Student: The target is the ThiS protein: MNLKINGNQIEVPASVKTVAELLTHLELDNRIVVVERNKDILQKDDHTDTSVFDGDQIEIVTFVGGG

The starting antibody Fv, with VH and VL each numbered sequentially, is: VH: EVQLVESGGGLVQPGGSLRLSCAASGFNLIIFDINWVRQAPGKGLEWVGFILSMVDGFTTEYSTSVKGRFTISRDNSKNTLYLQMNSLRAEDTAVYYCARLNFSNYRHFWGQGTLVTVSS VL: DIQMTQSPSSLSASVGDRVTITCRASSSVGYLHWYQQKPGKAPKLLIYDATNLQSGVPSRFSGSGSGTDYTLTISSLQPEDFATYYCQQFHNYQVTFGQGTKLEIK

Folding the sequences together gives this model.
């Protein structure tokens, strides 16, 4: 399926079904992030229960780690 | 399958220039952080620089030993990263690795390396 | 820049020995990783974020430490463990490797 992530068209595997799985695919599962799906800001507790669909617009705001 | 393949190494004179390529397959370059790491013969690993992912705004940084002489760039249509090396010195002689490293996580992938020799 | 100092620089050990390698940073680091490298090969990740064992790495490898002082331990040395080991830090857009520890068969 294809998502628009931070303004970039990205193909992700069909096995990615939720926001939490998307974050794992992007290797962001160990970072503090704020996710907006189709202009709706998600609570962190909603990441595992929120589905992603073909054509979704995803904005991810994160802080560069390292201490 | 994730693969990184470096090319473009060779013999170059001090003060010369060389461009290395890192061809990525099995993943989209812009999703992940990509590093250049070098190893002089018989010596340890030395970080050269990185380009961060789209989520981190494609930020580049370089070690102090190469800053101002080396530049990382990419060609997204070829899924390929470049290391432009200018004003080369004998101490730049090394095997250069391209590596997909996640500094907060466990998903690390390395290329096979390409040898750069700076000698008169 | 953060300096990473590994100790010892080299050591000889026998199969079955317990081996400890240390890595000291000049100031606190954000993330610390341990790599194994065999001659002619690219480095292989062993331990990520100080204590987490990478998938496929034997449980005889373990990591500990925080702040400036970190340790890699091999609880019972095997023939395939003779290699060079590196620590690597990430902090504030800077990456540094330790100078390496060469582990040789006695």

All structures and shifts in binding here are predictions, not measurements.

How does VH I30G with VH D56Y alter the way the binder recognises the target?

Tutor: Predicted recognition worsens greatly. In the starting design, VH Ile30 rests against target Asn8 and Ile10, while VH Asp56 forms a salt bridge with target Arg31 and touches Val64. The variant cannot be placed reliably, so its contacts are unknown. Losing either the hydrophobic side chain or the charge could be responsible.

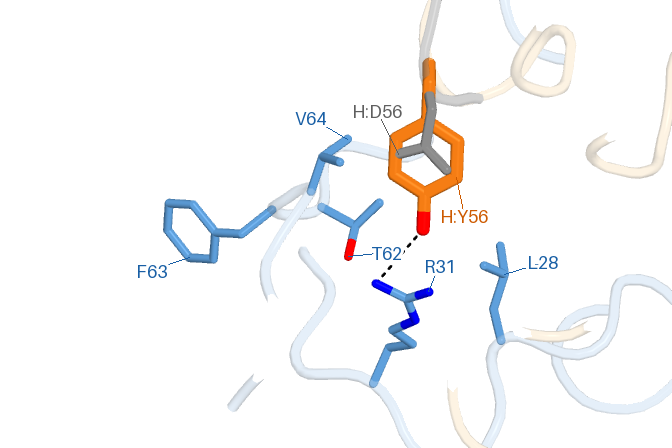
VH D56Y is shown with the old side chain in gray, the new in orange, and target residues including Arg31 and Val64 in blue. Only one of the repeated predictions is pictured each time, with dashes for its possible hydrogen bonds; the discussion ignores those that don't recur across predictions.

Student: Does VH N105R with VL V95F bring about stronger binding than the starting design?

Tutor: Yes, stronger binding is predicted, and this becomes the running best. VH Asn105 only grazes the target, whereas the longer, positive arginine makes a salt bridge with target Asp29 and lies against Asn30. VH Phe103 also gains contact with target Arg31 and Val64, although two hydrogen bonds disappear elsewhere. VL position 95 has no lasting contact either way, so arginine is the likelier cause, but it is not isolated.

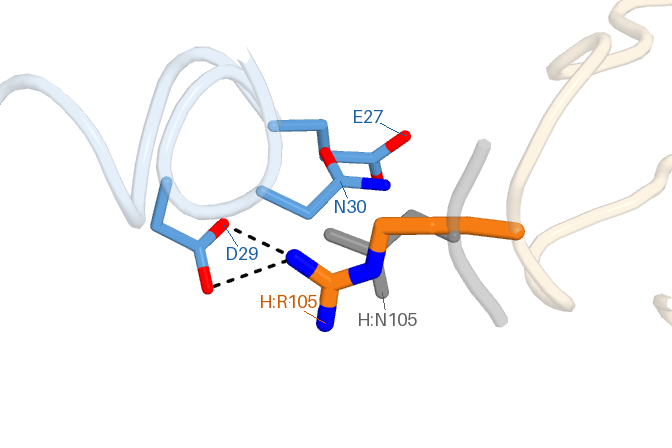
VH N105R is shown beside target Glu27, Asp29 and Asn30.

Student: Does the VH R105H variant bind more tightly than the running best?

Tutor: Yes, it is predicted to bind more tightly, and histidine is kept. It trades the salt bridge to target Asp29 for a hydrogen bond and leans on Glu27. VH Ser104 regains a backbone hydrogen bond to target Asn30, and VH Val55 and Asp56 engage target Thr62. A compact polar ring may fit this acidic loop better than a long charged chain.

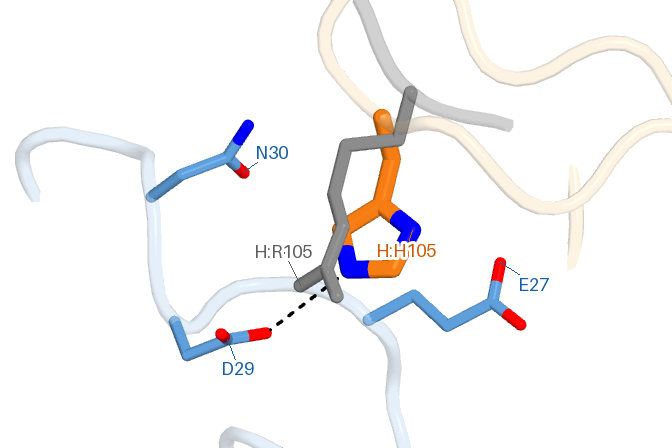
VH R105H is shown beside target Glu27, Asp29 and Asn30.

Student: How does VH D33N with VH I34M alter recognition?

Tutor: Predicted recognition is about the same, and neither change is carried forward. Neither position holds a steady contact with the target, before or after.

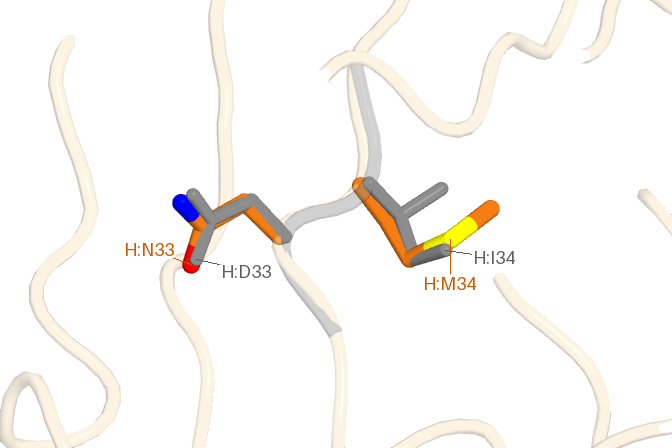
VH D33N and I34M are shown, with no target residue near enough to draw.

Student: Does VH M54V with VH F103P bring about stronger binding?

Tutor: No, modelled binding weakens. VH Met54 spans target Ile5, Asn8 and Ile10, but the shorter valine misses Ile5. Proline gives up the contacts of VH Phe103 with target Arg31 and Val64. New contacts elsewhere with target Asn6 and Asn8 apparently do not compensate.

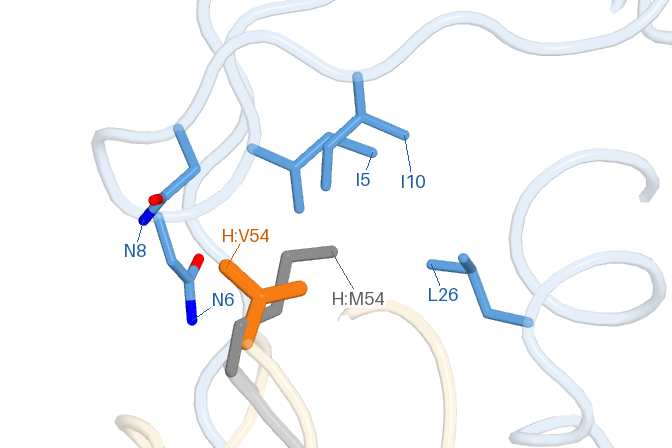
VH M54V is shown with target residues including Ile5, Asn8 and Ile10.

Student: Does the variant with VH L101S and VL F90Y bind more tightly?

Tutor: No, predicted binding is far weaker. VH Ser101 gains a hydrogen bond to the backbone of target Gly67, where leucine has no stable contact. VL Tyr90 swaps packing against target Val64 for a hydrogen bond to the Gly66 backbone. The binder shifts, losing contacts with target Ile10, Glu27 and Asn30, which may outweigh the new bonds.

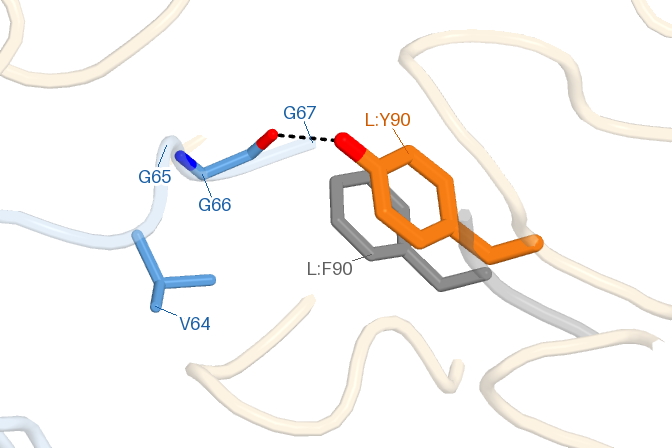
VL F90Y is shown with target Val64 through Gly67.

Student: What does VH N102S with VL H91S do to recognition?

Tutor: Predicted recognition improves, and both changes join the running best. VH position 102 loses its hydrogen bond to the backbone of target Glu27. VL position 91 loses one to target Gly66 but still touches it. Contacts with target Thr62 also go, while VL Tyr31 and Phe90 settle against target Gly65. Smaller side chains may let this glycine-rich tail sit better, though the contacts do not fully explain the gain.

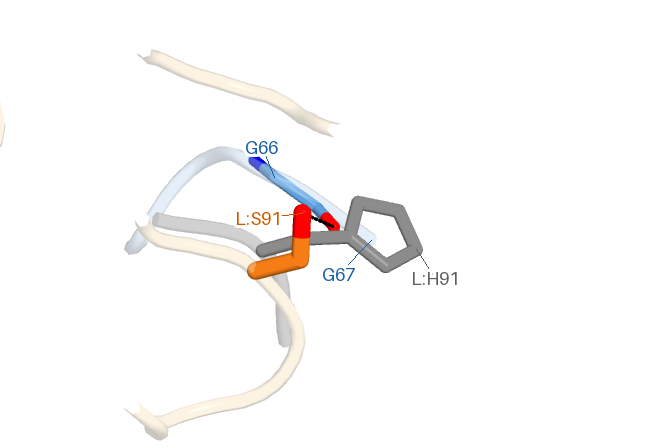
VL H91S is shown with target Gly66 and Gly67.

Student: Does VH F32R with VL F90Y give stronger binding than this running best?

Tutor: No, computed binding weakens sharply. VH Arg32 keeps phenylalanine's contact with target Glu27 and adds a hydrogen bond to the His25 backbone. However, VL Tyr90 loses the packing against target Val64 and Gly65, and VL Tyr31 lets go of Gly65 too. The added hydroxyl may be hard to accommodate there.

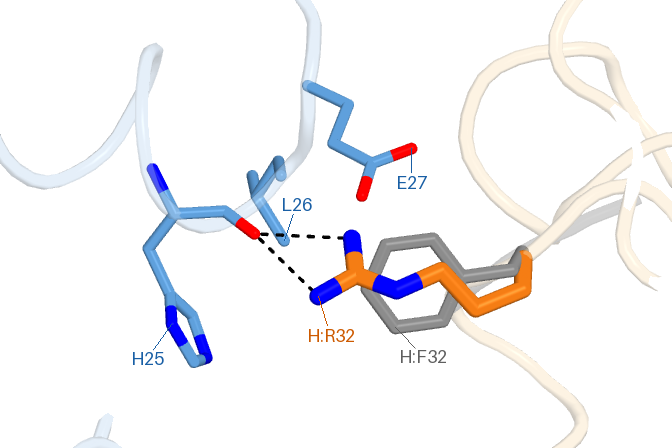
VH F32R is shown with target His25, Leu26 and Glu27.

Student: Does the variant with VH M54V and VL F90Y bind more tightly?

Tutor: No, binding is expected to be weaker. VH Val54 touches only target Asn8, giving up Ile5 and Ile10. VL Tyr90 hydrogen-bonds to the backbone of target Val64 instead of packing against Val64 and Gly65. Both changes sacrifice nonpolar contact, so either could contribute.

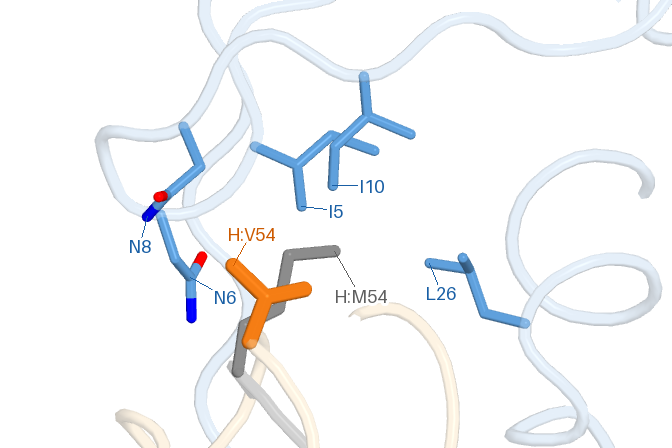
VH M54V is shown near target Ile5, Asn6, Asn8, Ile10 and Leu26.

Student: How does VH D33N with VH M54V alter recognition?

Tutor: Predicted recognition becomes much worse. VH Val54 again loses target Ile5 and Ile10, and VL Tyr31 loses target Gly65. VH position 33 has no steady contact in either form, but this pair cannot tell us which change costs more.

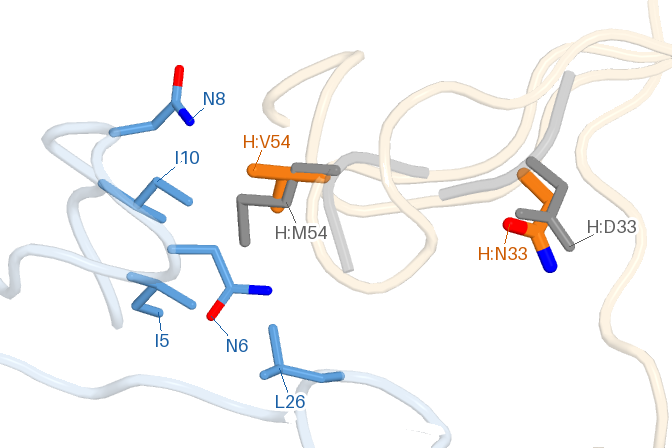
VH M54V and D33N are shown with target residues including Ile5, Asn8 and Ile10.

Student: Does VH F32R alone bring about stronger binding?

Tutor: No, predicted binding weakens. Arginine still lies against target Glu27, adding a salt bridge to it and a hydrogen bond to the His25 backbone, while VL Phe90 loses target Gly65. VH Arg100 and Arg107 already pair with that glutamate, so a third positive charge may crowd them. The drop is smaller than with VL F90Y included, suggesting that tyrosine has its own cost.

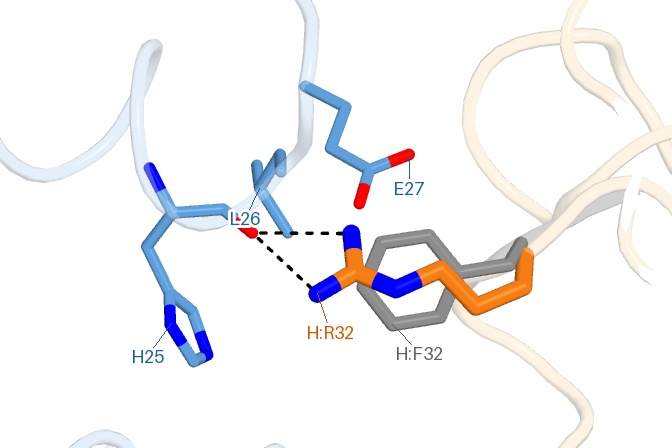
VH F32R is shown beside target His25, Leu26 and Glu27.

Student: Does the variant with only VH D33N bind more tightly?

Tutor: No, modelled binding is far weaker. Neither side chain steadily touches the target. VL Tyr31 loses target Gly65 while contacts form with target Leu26 and Thr62, which hardly explains so large a drop. The aspartate may support the binding loops indirectly. Its role seems to depend on context, since the same change is tolerated alongside VH I34M in an earlier running best.

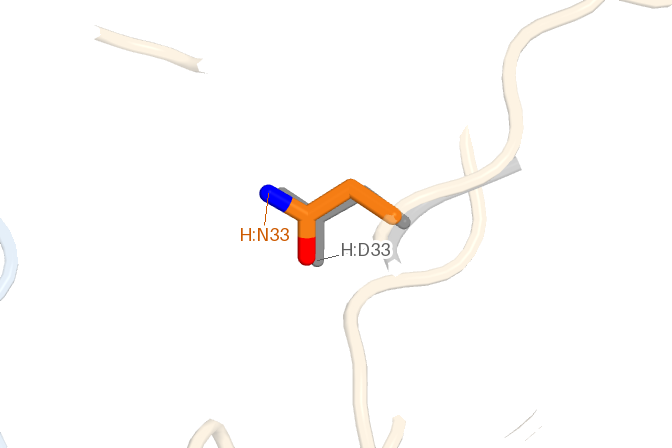
VH D33N is shown, with no target residue near enough to draw.

Student: How does VH F32R with VH S53L affect recognition?

Tutor: Recognition is predicted to worsen. VH Arg32 again adds polar bonds to target His25 and Glu27, and VL Phe90 again loses target Gly65. VH Leu53 only brushes target Leu26 and Arg31, where serine makes no lasting contact, and brings no evident rescue.

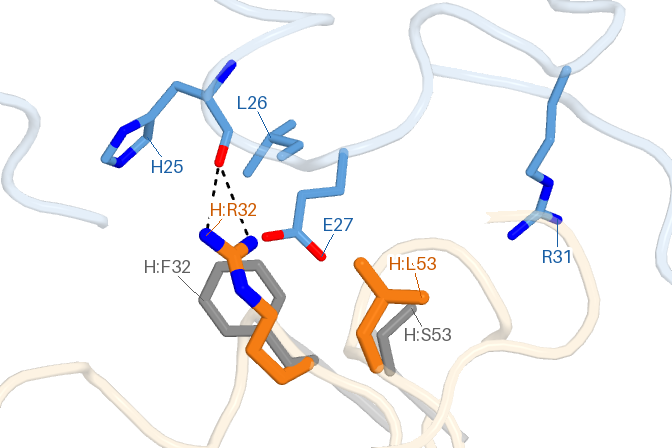
VH F32R and S53L are shown with target His25, Leu26, Glu27 and Arg31.

Student: Does VH I30L with VH F103P produce stronger binding?

Tutor: No, computed binding weakens greatly. VH Leu30 preserves isoleucine's contacts with target Asn8 and Ile10, whereas VH Pro103 loses those with target Arg31 and Val64. That points toward proline, though the pair does not prove it.

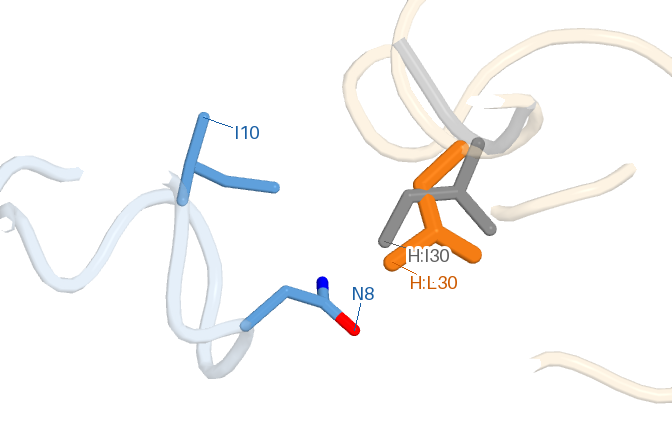
VH I30L is shown with target Asn8 and Ile10.

Student: Does the variant with VH F103P alone bind more tightly?

Tutor: No, predicted binding is far weaker, so proline suffices for a large loss here. The aromatic ring no longer covers target Arg31 and Val64, and VH Asp56 and VL Phe90 lose that valine too. VH Phe103 probably holds this cluster together, and proline may also constrain the loop unfavorably.

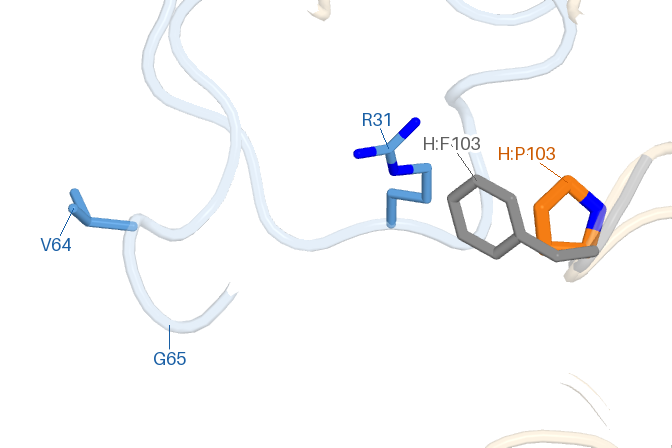
VH F103P is shown with target Arg31, Val64 and Gly65.

Student: How does VH H105N alter recognition?

Tutor: Predicted recognition worsens. Restoring the original asparagine removes histidine's packing against target Glu27 and its hydrogen bond to Asp29, leaving only glancing contact. No other contacts change, which supports a direct contribution from histidine.

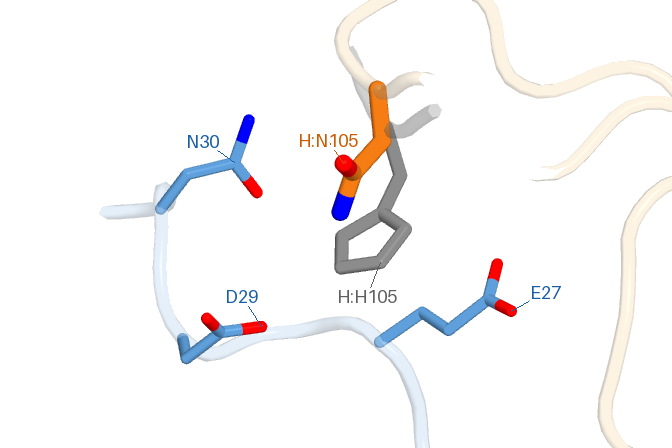
VH H105N is shown with target Glu27, Asp29 and Asn30.

Student: Does VH F32R with VH D33N bring about stronger binding than the running best?

Tutor: No, much weaker binding is predicted. VH Arg32 adds its bonds to target His25 and Glu27, and VH position 33 still lacks steady contact. Elsewhere, contacts with target Ile10, Asn30 and Gly65 are lost as others form with Thr62. The result fits the cost of each change alone.

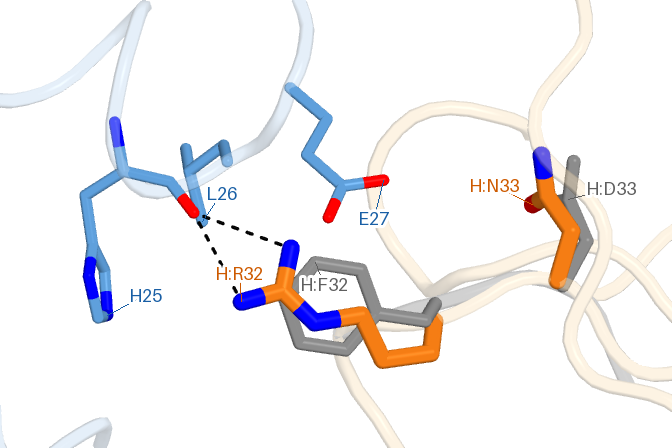
VH F32R and D33N are shown with target His25, Leu26 and Glu27.

Student: Which design is best overall?

Tutor: It carries VH N102S and N105H with VL H91S and V95F. It is predicted to bind far better than the start, with a confidently modelled interface. Its sequence is: VH: EVQLVESGGGLVQPGGSLRLSCAASGFNLIIFDINWVRQAPGKGLEWVGFILSMVDGFTTEYSTSVKGRFTISRDNSKNTLYLQMNSLRAEDTAVYYCARLSFSHYRHFWGQGTLVTVSS VL: DIQMTQSPSSLSASVGDRVTITCRASSSVGYLHWYQQKPGKAPKLLIYDATNLQSGVPSRFSGSGSGTDYTLTISSLQPEDFATYYCQQFSNYQFTFGQGTKLEIK

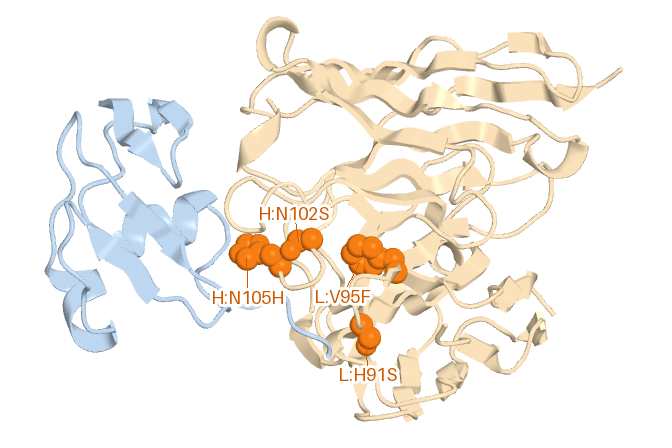
The final complex is shown with the target in pale blue, the binder in pale orange, and side chains that differ from the start as orange spheres.

Student: What does this target want from a binder?

Tutor: The predictions favor hydrophobic side chains at VH Ile30, Ile31, Met54 and Val55, covering target Ile5, Ile10, Leu26, Leu28 and Ile60. At the target's acidic loop, they favor VH Arg100 and Arg107 paired with target Glu27, uncharged VH Phe32 beside it, and VH His105 bonded to target Asp29.

Toward the target's tail, they favor acidic VH Asp56 against target Arg31, and the aromatic rings of VH Phe103 and VL Tyr31, Phe90 and Tyr93 around target Val64 and Gly65. Small serines at VH 102 and VL 91 are favored as a pair, and VH Asp33 is worth keeping despite its lack of direct contact.

They disfavor proline at VH 103 and arginine at VH 32. Valine at VH 54 and tyrosine at VL 90 also fare poorly, though both appear only with other changes. An extra hydrogen bond or salt bridge does not by itself improve predicted binding, especially when existing packing is lost.